# Editing a nanobody against GADD45β

The target is growth arrest and DNA damage inducible beta (GADD45β).

Target sequence: MTLEELVACDNAAQKMQTVSAAVEELLVAAQRQDRLTVGVYESAKLMNVDPDCVVLCLLAIDEEEEDDIALQIHFTLIQSFCCDNDINIVRVSGMQRLAQLLGEPAETQGTTEARDLHCLLVTNPHTDAWKSHSLVEVASYCEESRGNNQWVPYISLQER

Starting nanobody, numbered sequentially like the target: QVQLQESGGGLVQAGGSLRLSCTYSGQTSDISELGWFRQAPGKERETVATIIIVFGYIQYADAVKGRFTISRDNAKDTVYLEMNSLKPEDTAVYYCASWDRRYYSSDPANWGQGTQVTVSS

Predicted starting complex, target first:
């Protein structure tokens, strides 16, 4: 492996760690500020009604769900909408970590329905000058990824 | 809970047409997707047509493309299956089904009782 290859590998790993942390911080802050829409259906509904308030779309899926054709169709429809409306979109793995971040009940046996976390929207519903360095970091990652022909970049959430 | 009731089934000659109706009631604001399924004798239930409501996205099984049309009248809480150019192999019990917006599932949450469609040669 050349020196240039070693530097490129290190830069990619550092970038993933940085953007993963930014996503986690962004989601926690967005939920606290009522800037988070949760669920495939609720997200599709909001994008259809008021796409201008959507600043980031996350599609969350782990490896064992990758062959769920119905889920993939829903993801494809959401991705197409985001592309048409210039909405930054990412794919995220680490569903257990995601549930922990958002305070979802994970251990209740069939008595509490957990929210559908397959699609999350970060929104700015007041059209104010919302400042979030985490959002800027994720948006920069999306822009750089598009420059590398990666239209829906991947982010792996780390277990803590 | 959502209740579904189909109507419009019957006997029709090959090449003929039928229109199935499915009225949905109860907590209908929880419906995210509607569909028609069918089950022929000795066969597994198969998808015929579906609508993802929020996108207006419609899918058809290959065997019925160009012949069947799914549509929805939200004012009447009714989903339709207009079946044209019917063939004997379309003979089956047809079921209406709905998905629940509150959680993701690949399988429908609610099913109707079914309506028999018989296509004679």
């Amino acid at each position: 492996m050349t020196l240039e290859e070693l530097v490129a590998c290190d830069n990619a790993a550092q970038k993933m760690q940085t953007v993963s942390a930014a996503v986690e911080e962004l989601l926690v802050a967005a939920q606290r500020q009522d800037r988070l829409t949760v669920g495939v259906y609720e997200s599709a509904k909001l994008m259809n009604v008021d796409p201008d308030c959507v600043v980031l779309c996350l599609l969350a899926i782990d490896e064992e769900e990758e062959d769920d054709i119905a889920l993939q169709i829903h993801f494809t429809l959401i991705q197409s909408f985001c592309c048409d409306n210039d909405i930054n979109i990412v794919r995220v793995s680490g569903m257990q970590r995601l549930a922990q971040l958002l305070g979802e009940p994970a251990e209740t046996q069939g008595t509490t329905e957990a929210r559908d976390l397959h699609c999350l929207l970060v929104t700015n519903p007041h059209t104010d000058a919302w400042k979030s360095h985490s959002l800027v970091e994720v948006a920069s990652y999306c822009e750089e990824s598009r420059g590398n022909n990666q239209w829906v970049p991947y982010i792996s959430l780390q277990e803590r | 809970q959502v209740q579904l009731q189909e109507s419009g089934g019957g006997l029709v000659q090959a090449g003929g047409s039928l229109r199935l109706s499915c009225t949905y009631s109860g907590q209908t604001s929880d419906i995210s997707e509607l569909g028609w399924f069918r089950q022929a004798p000795g066969k597994e239930r198969e998808t015929v047509a579906t609508i993802i409501i929020v996108f207006g996205y419609i899918q058809y099984a290959d065997a019925v493309k160009g012949r069947f049309t799914i549509s929805r009248d939200n004012a009447k809480d009714t989903v339709y299956l207009e079946m044209n150019s019917l063939k004997p192999e379309d003979t089956a019990v047809y079921y209406c089904a709905s998905w629940d917006r509150r959680y993701y599932s690949s399988d429908p949450a609610n099913w109707g009782q079914g309506t028999q469609v018989t296509v004679s040669s």

Every structure and every effect on binding described here is a model's prediction, and none has been measured.

## Variant 1

S32->K lowers predicted affinity relative to the starting nanobody, which remains the template. The CDR1 serine rests against the target's Y41, and lysine does the same. The longer, charged side chain gains no new partner, but the contacts do not otherwise explain the loss.

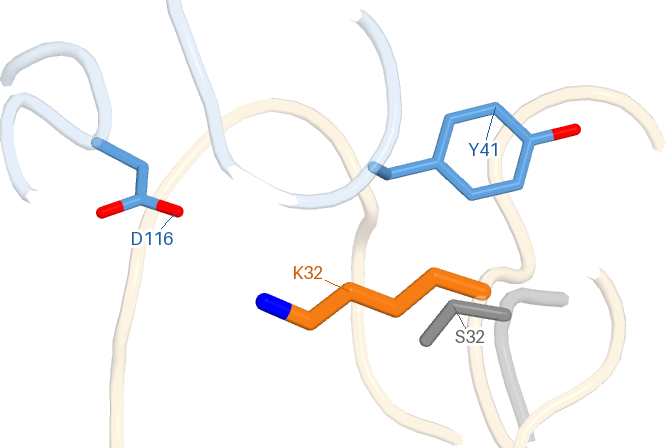
S32->K near target Y41 and D116, with the old side chain in gray, the new one in orange and target residues in blue. Only one of the repeated predictions is pictured each time, with dashes for its possible hydrogen bonds; the text follows the consensus of the predictions, so the two can differ.

## Variant 2

S106->T is predicted to be tolerated, with no real gain, so it is not carried forward. This CDR3 serine only grazes target D68 and A70, and threonine just brushes D68. An extra methyl group probably matters little at the rim of the interface.

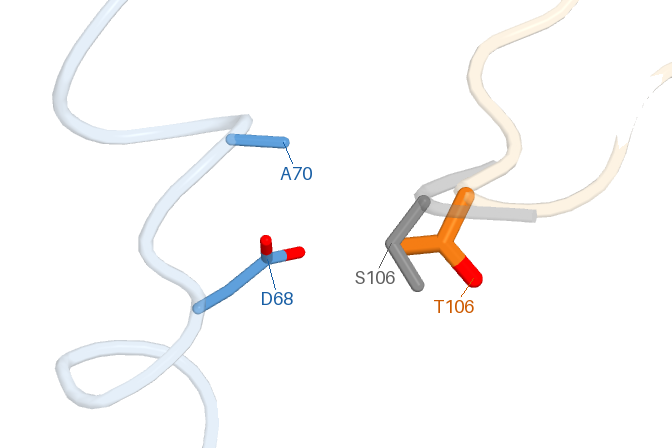
S106->T beside target D68 and A70.

## Variant 3

G56->E/D107->T/A109->S leaves predicted affinity about the same, and the template is unchanged. Neither position 56 in CDR2 nor positions 107 and 109 in CDR3 keep a consistent contact with the target, before or after. That is likely why the shifts in charge and polarity have little net effect.

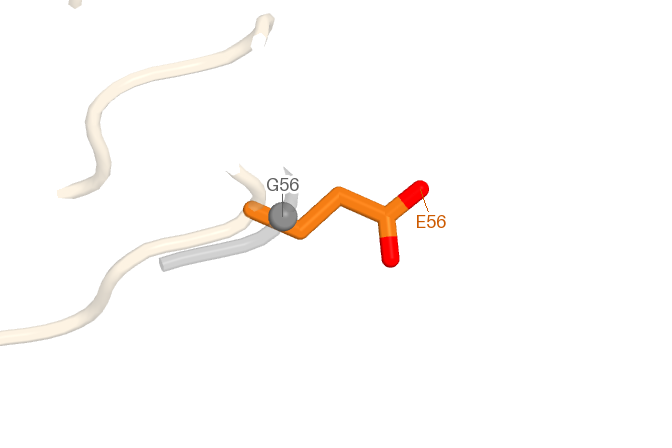
G56->E, with no target residue near enough to be drawn.

## Variant 4

F55->V is strongly disfavored by the calculation and is dropped. In the template, this CDR2 phenylalanine lies against A44, L77 and I78, a hydrophobic patch on the target's helices. With valine, the model cannot place the nanobody reliably. Valine is also nonpolar, so the likely problem is that it is too short to cover the patch.

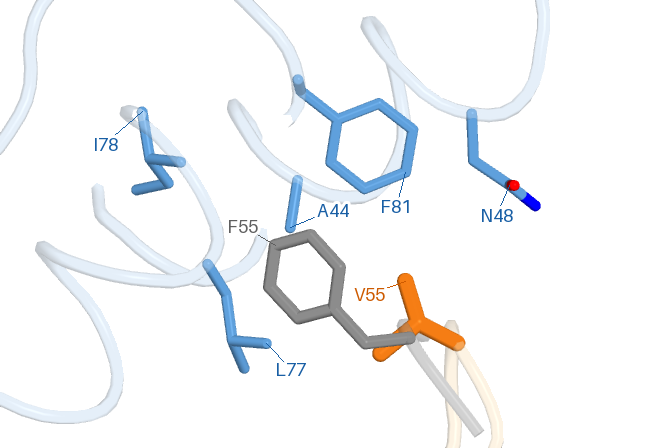
F55->V with target A44, N48, L77, I78 and F81.

## Variant 5

I52->V/F55->Q/S106->R is expected to be a much weaker binder than the template, which stays. No dependable binding mode emerges. The edits shorten the CDR2 side chain touching target H74, offer a polar amide to the hydrophobic patch and add a long cation at the rim. Losing the binder's F55 ring is a plausible cause, given variant 4, but the effects cannot be separated here.

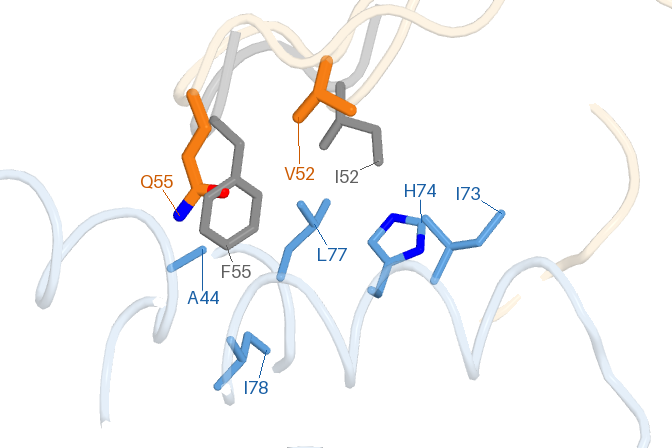
F55->Q and I52->V laid onto the template's pose, with target A44, I73, H74, L77 and I78.

## Variant 6

With R101->K, the nanobody is less likely to bind, by the model, and the edit is set aside. The CDR3 arginine leans on target Y41 and forms a salt bridge with E42, while sitting near the like charge of K45. Lysine reproduces all of this, including the possible repulsion, so the contacts give no clear reason for the drop.

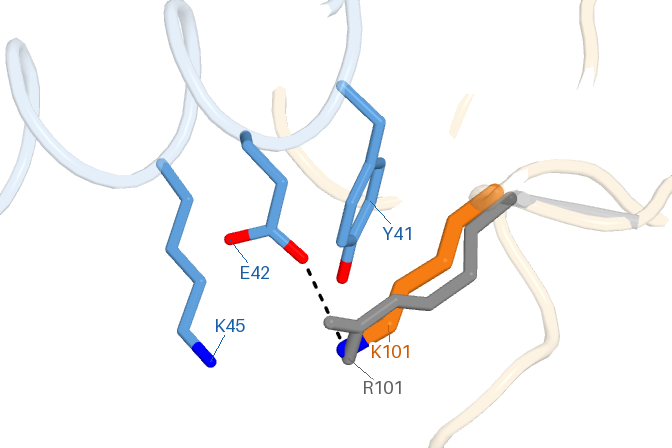
R101->K among target Y41, E42 and K45.

## Variant 7

E33->Y/I52->H/S106->F is predicted to be severely damaging and is not kept. In the template, the binder's I52 sits against target H74, its E33 skims the same histidine, and its S106 lies at the edge by target D68 and A70. With rings at all three positions, the model finds no convincing complex. Crowding around H74 is one possibility, though no single edit can be blamed.

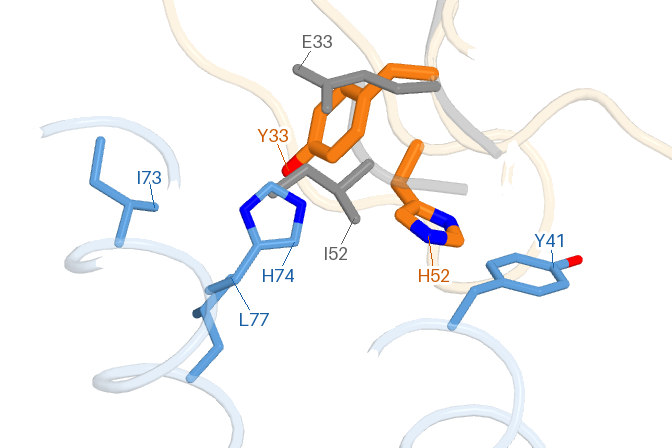
E33->Y and I52->H superimposed on the template's pose, near target Y41, I73, H74 and L77.

## Variant 8

For Y57->K/Q59->D/R101->Y, predicted affinity is far lower, and the template stands. The CDR2 tyrosine covers target I73 and L77, with the binder's Q59 lightly touching I73. The variant puts charges beside this nonpolar surface and gives up the salt bridge from R101 to target E42. Its placement is too uncertain to show which change matters most.

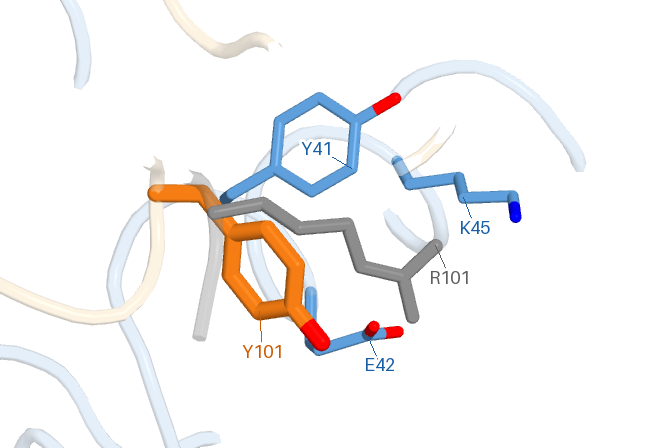
R101->Y with target Y41, E42 and K45.

## Variant 9

The calculation strongly disfavors Y57->N/R101->P/R102->K, so it too is discarded. Asparagine is a small, polar substitute for the ring on target I73 and L77, and proline restricts the CDR3 backbone. The binder's R102 has only glancing contact with target E113 and D116 in the template. Either of the first two edits could explain why the model fails to settle on a pose, but none is isolated.

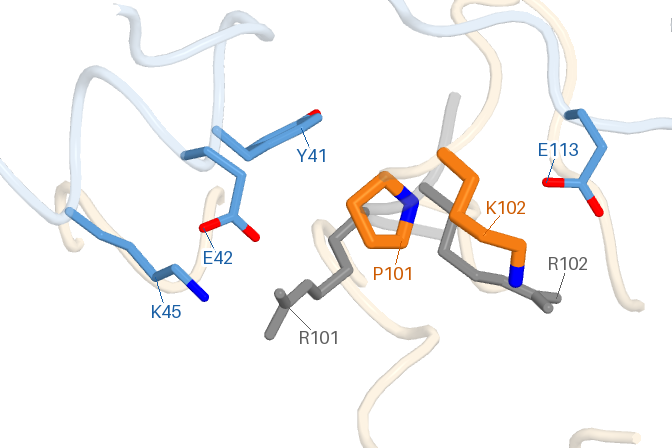
R101->P and R102->K with target Y41, E42, K45 and E113.

## Variant 10

I52->V alone gives a far lower predicted affinity, and isoleucine is retained. Valine is just one carbon smaller, yet the model no longer docks the nanobody with any certainty. This suggests a close fit against target H74, or a role in supporting CDR2. The same edit may have been enough to account for variant 5.

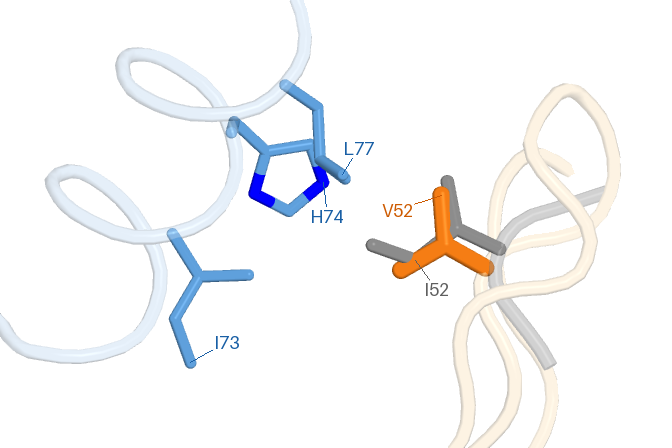
I52->V beside target I73, H74 and L77.

## Variant 11

E33->Y/I52->M/Y104->H is much less likely to bind, by the model, and the template holds. The CDR3 tyrosine Y104 lies against target D68, L71 and H118, and hydrogen-bonds to D68 and the backbone of L71. Histidine is shorter and lacks its hydroxyl, but no trustworthy structure shows the consequences. The variant also replaces the binder's sensitive I52, so it says little about position 104 itself.

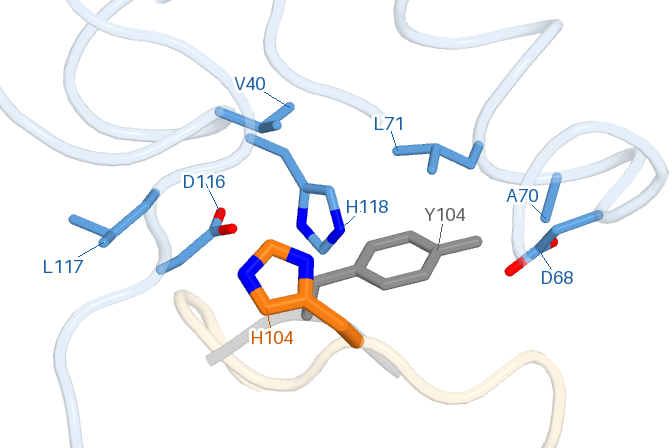
Y104->H placed on the template's pose, with target D68, A70, L71, D116 and H118 among the residues drawn.

## Variant 12

Y57->I is expected to give a weaker binder, so tyrosine stays. Isoleucine keeps the contact with target L77 but loses the one with I73. Hydrophobic character alone seems insufficient here, and the broad ring probably helps by spanning both residues.

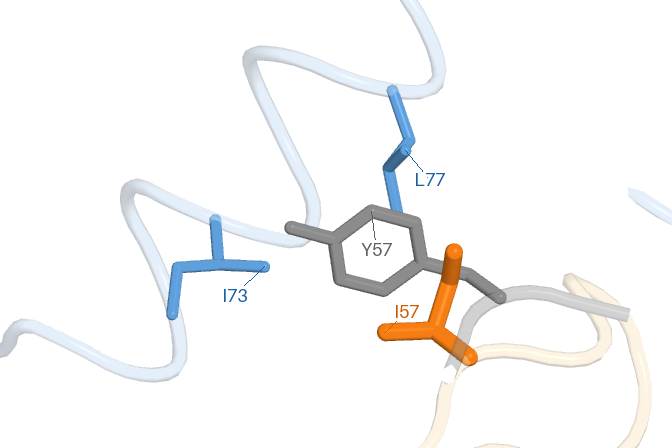
Y57->I next to target I73 and L77.

## Variant 13

Y103->F makes little difference to predicted affinity and is not adopted. The CDR3 tyrosine rests on E113 in a target loop, whereas phenylalanine only skims nearby A114 and D116. In this template, the hydroxyl and the exact position of the ring appear dispensable.

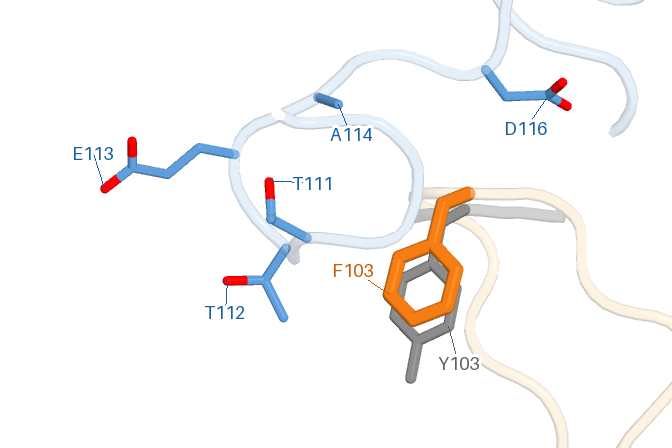
Y103->F along the target loop containing T111, T112, E113, A114 and D116.

## Variant 14

S32->L is predicted to be highly damaging and is rejected. Leucine might seem a good partner for the ring of target Y41, which the serine touches, but the model yields no credible complex. Together with variant 1, this suggests that the present template has little room for a larger side chain here.

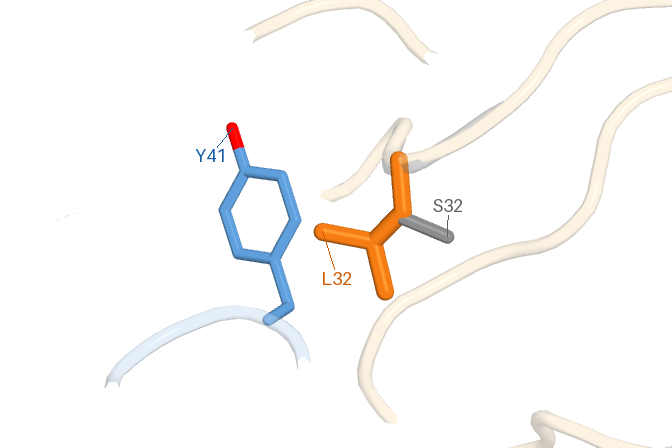
S32->L overlaid on the template's pose, beside target Y41.

## Variant 15

R101->G is favored by the calculation and becomes the new template. Glycine gives up the salt bridge with target E42 and keeps only faint contact with Y41, but it also removes a positive charge from beside K45. Meanwhile, S29 and I31 in the binder's CDR1 gain backbone hydrogen bonds to target Y41.

Removing the side chain may relieve repulsion and let CDR1 settle closer, which lysine in variant 6 would not do. A salt bridge is not necessarily a net benefit once its surroundings are considered.

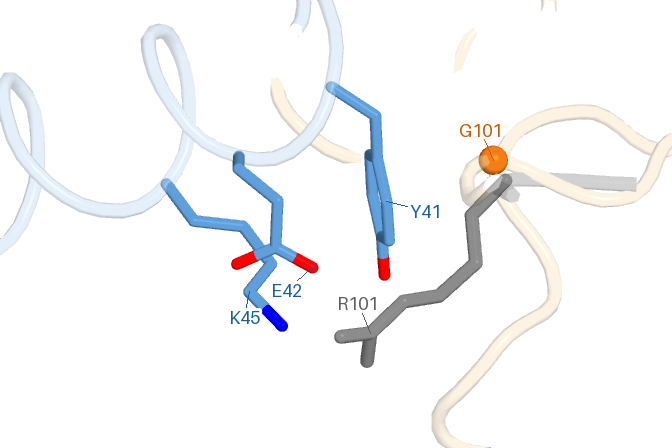
R101->G near target Y41, E42 and K45.

## Variant 16

Y103->N has lower predicted affinity than the G101 template and is left behind. Asparagine hydrogen-bonds to target E113, where tyrosine simply lay against it. Farther away, the binder's V54 loses its contacts with target Y41 and K45, and trades a backbone hydrogen bond to N48 for plain packing. Since phenylalanine was tolerated earlier, a ring at position 103 may steady the pose better than a small polar group can.

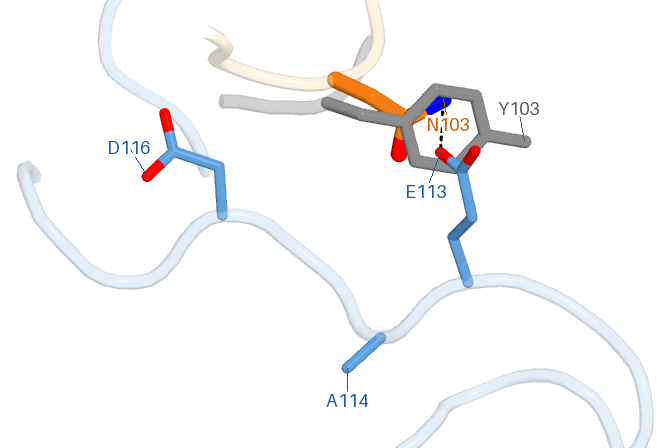
Y103->N with target E113, A114 and D116.

## Variant 17

F55->W is predicted to be highly advantageous, and it joins G101 in the template. Tryptophan keeps the contacts with target A44, L77 and I78 and extends to M47, N48 and F81.

The binder adjusts around it: S29 loses its backbone hydrogen bond to target Y41, while V54 leaves Y41 and rests against N48 instead of hydrogen-bonding to it. Fuller coverage of the hydrophobic patch apparently outweighs these losses. Valine, phenylalanine and tryptophan form a consistent series, with predicted affinity rising as the side chain grows.

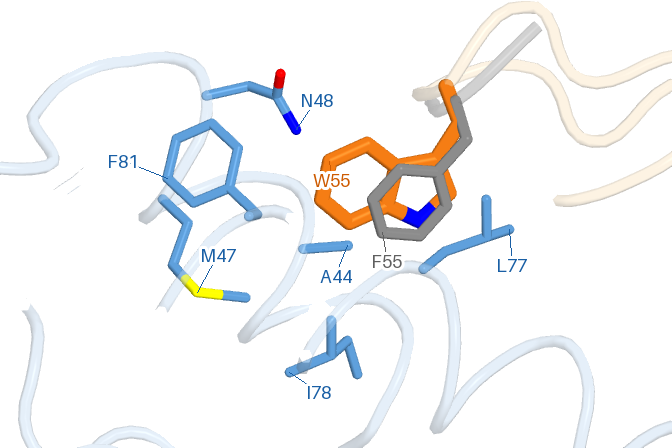
F55->W among target A44, M47, N48, L77, I78 and F81.

## Variant 18

S32->K/Y104->K/A109->S is expected to be a stronger binder than the G101/W55 template, and all three edits are kept. The binder's K32 touches target Y41 as serine did, and position 109 still has no lasting contact. The larger change is at 104, where lysine gives up the tyrosine's hydrogen bonds and its contacts with target D68, L71, D116 and H118 for a salt bridge with E113. The binder's R102 also pairs with target E113, hydrogen-bonds to the backbone of A114 and lies along R115.

Better charge matching with this loop is a plausible explanation, but no edit is tested alone on this template. S32->K was disfavored in variant 1, so it may now be accommodated or may be a cost that the other edits offset.

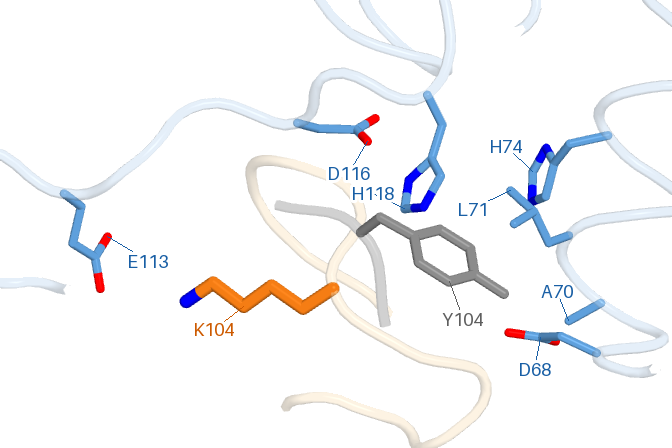
Y104->K with target D68, A70, L71, H74, E113, D116 and H118.

## The resulting design

Variant 18 is the best design overall, carrying S32->K/F55->W/R101->G/Y104->K/A109->S. Its predicted affinity is far higher than that of the starting nanobody, and the model is confident in its interface.

Final sequence: QVQLQESGGGLVQAGGSLRLSCTYSGQTSDIKELGWFRQAPGKERETVATIIIVWGYIQYADAVKGRFTISRDNAKDTVYLEMNSLKPEDTAVYYCASWDGRYKSSDPSNWGQGTQVTVSS

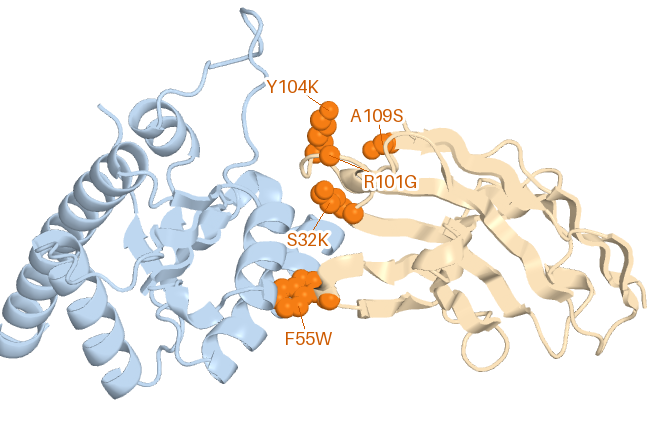
The whole final complex, with the target in pale blue, the binder in pale orange and side chains that differ from the start as orange spheres.

## What the target wants

The predictions favor a CDR2 that covers the nonpolar face of the target's helices. Binder position 55 does best with a large aromatic, and tryptophan reaches target A44, N48, L77, I78 and F81. Tyrosine at 57 spans target I73 and L77, while isoleucine at 52 fits against H74. The binder's V54 adds contacts with target A44, K45 and N48, though it is never varied.

Around target Y41, the calculations prefer glycine at binder position 101 to a long cation near K45. In the final model, the binder's K32 touches Y41 and its E33 hydrogen-bonds to both Y41 and H74. An aromatic ring is favored at binder position 103, where tyrosine ends up against target Y41, L71, H74, D116 and H118, taking over much of the surface that Y104 once covered. The binder's R102 and K104 supply positive charge to target E113, although their individual contributions are untested.

The predictions argue against smaller side chains at binder positions 52, 55 and 57, asparagine at 103, lysine at 101 and, at least in the starting template, leucine at 32. The changes tried at 56, 107 and 109, and threonine at 106, appear to offer little either way.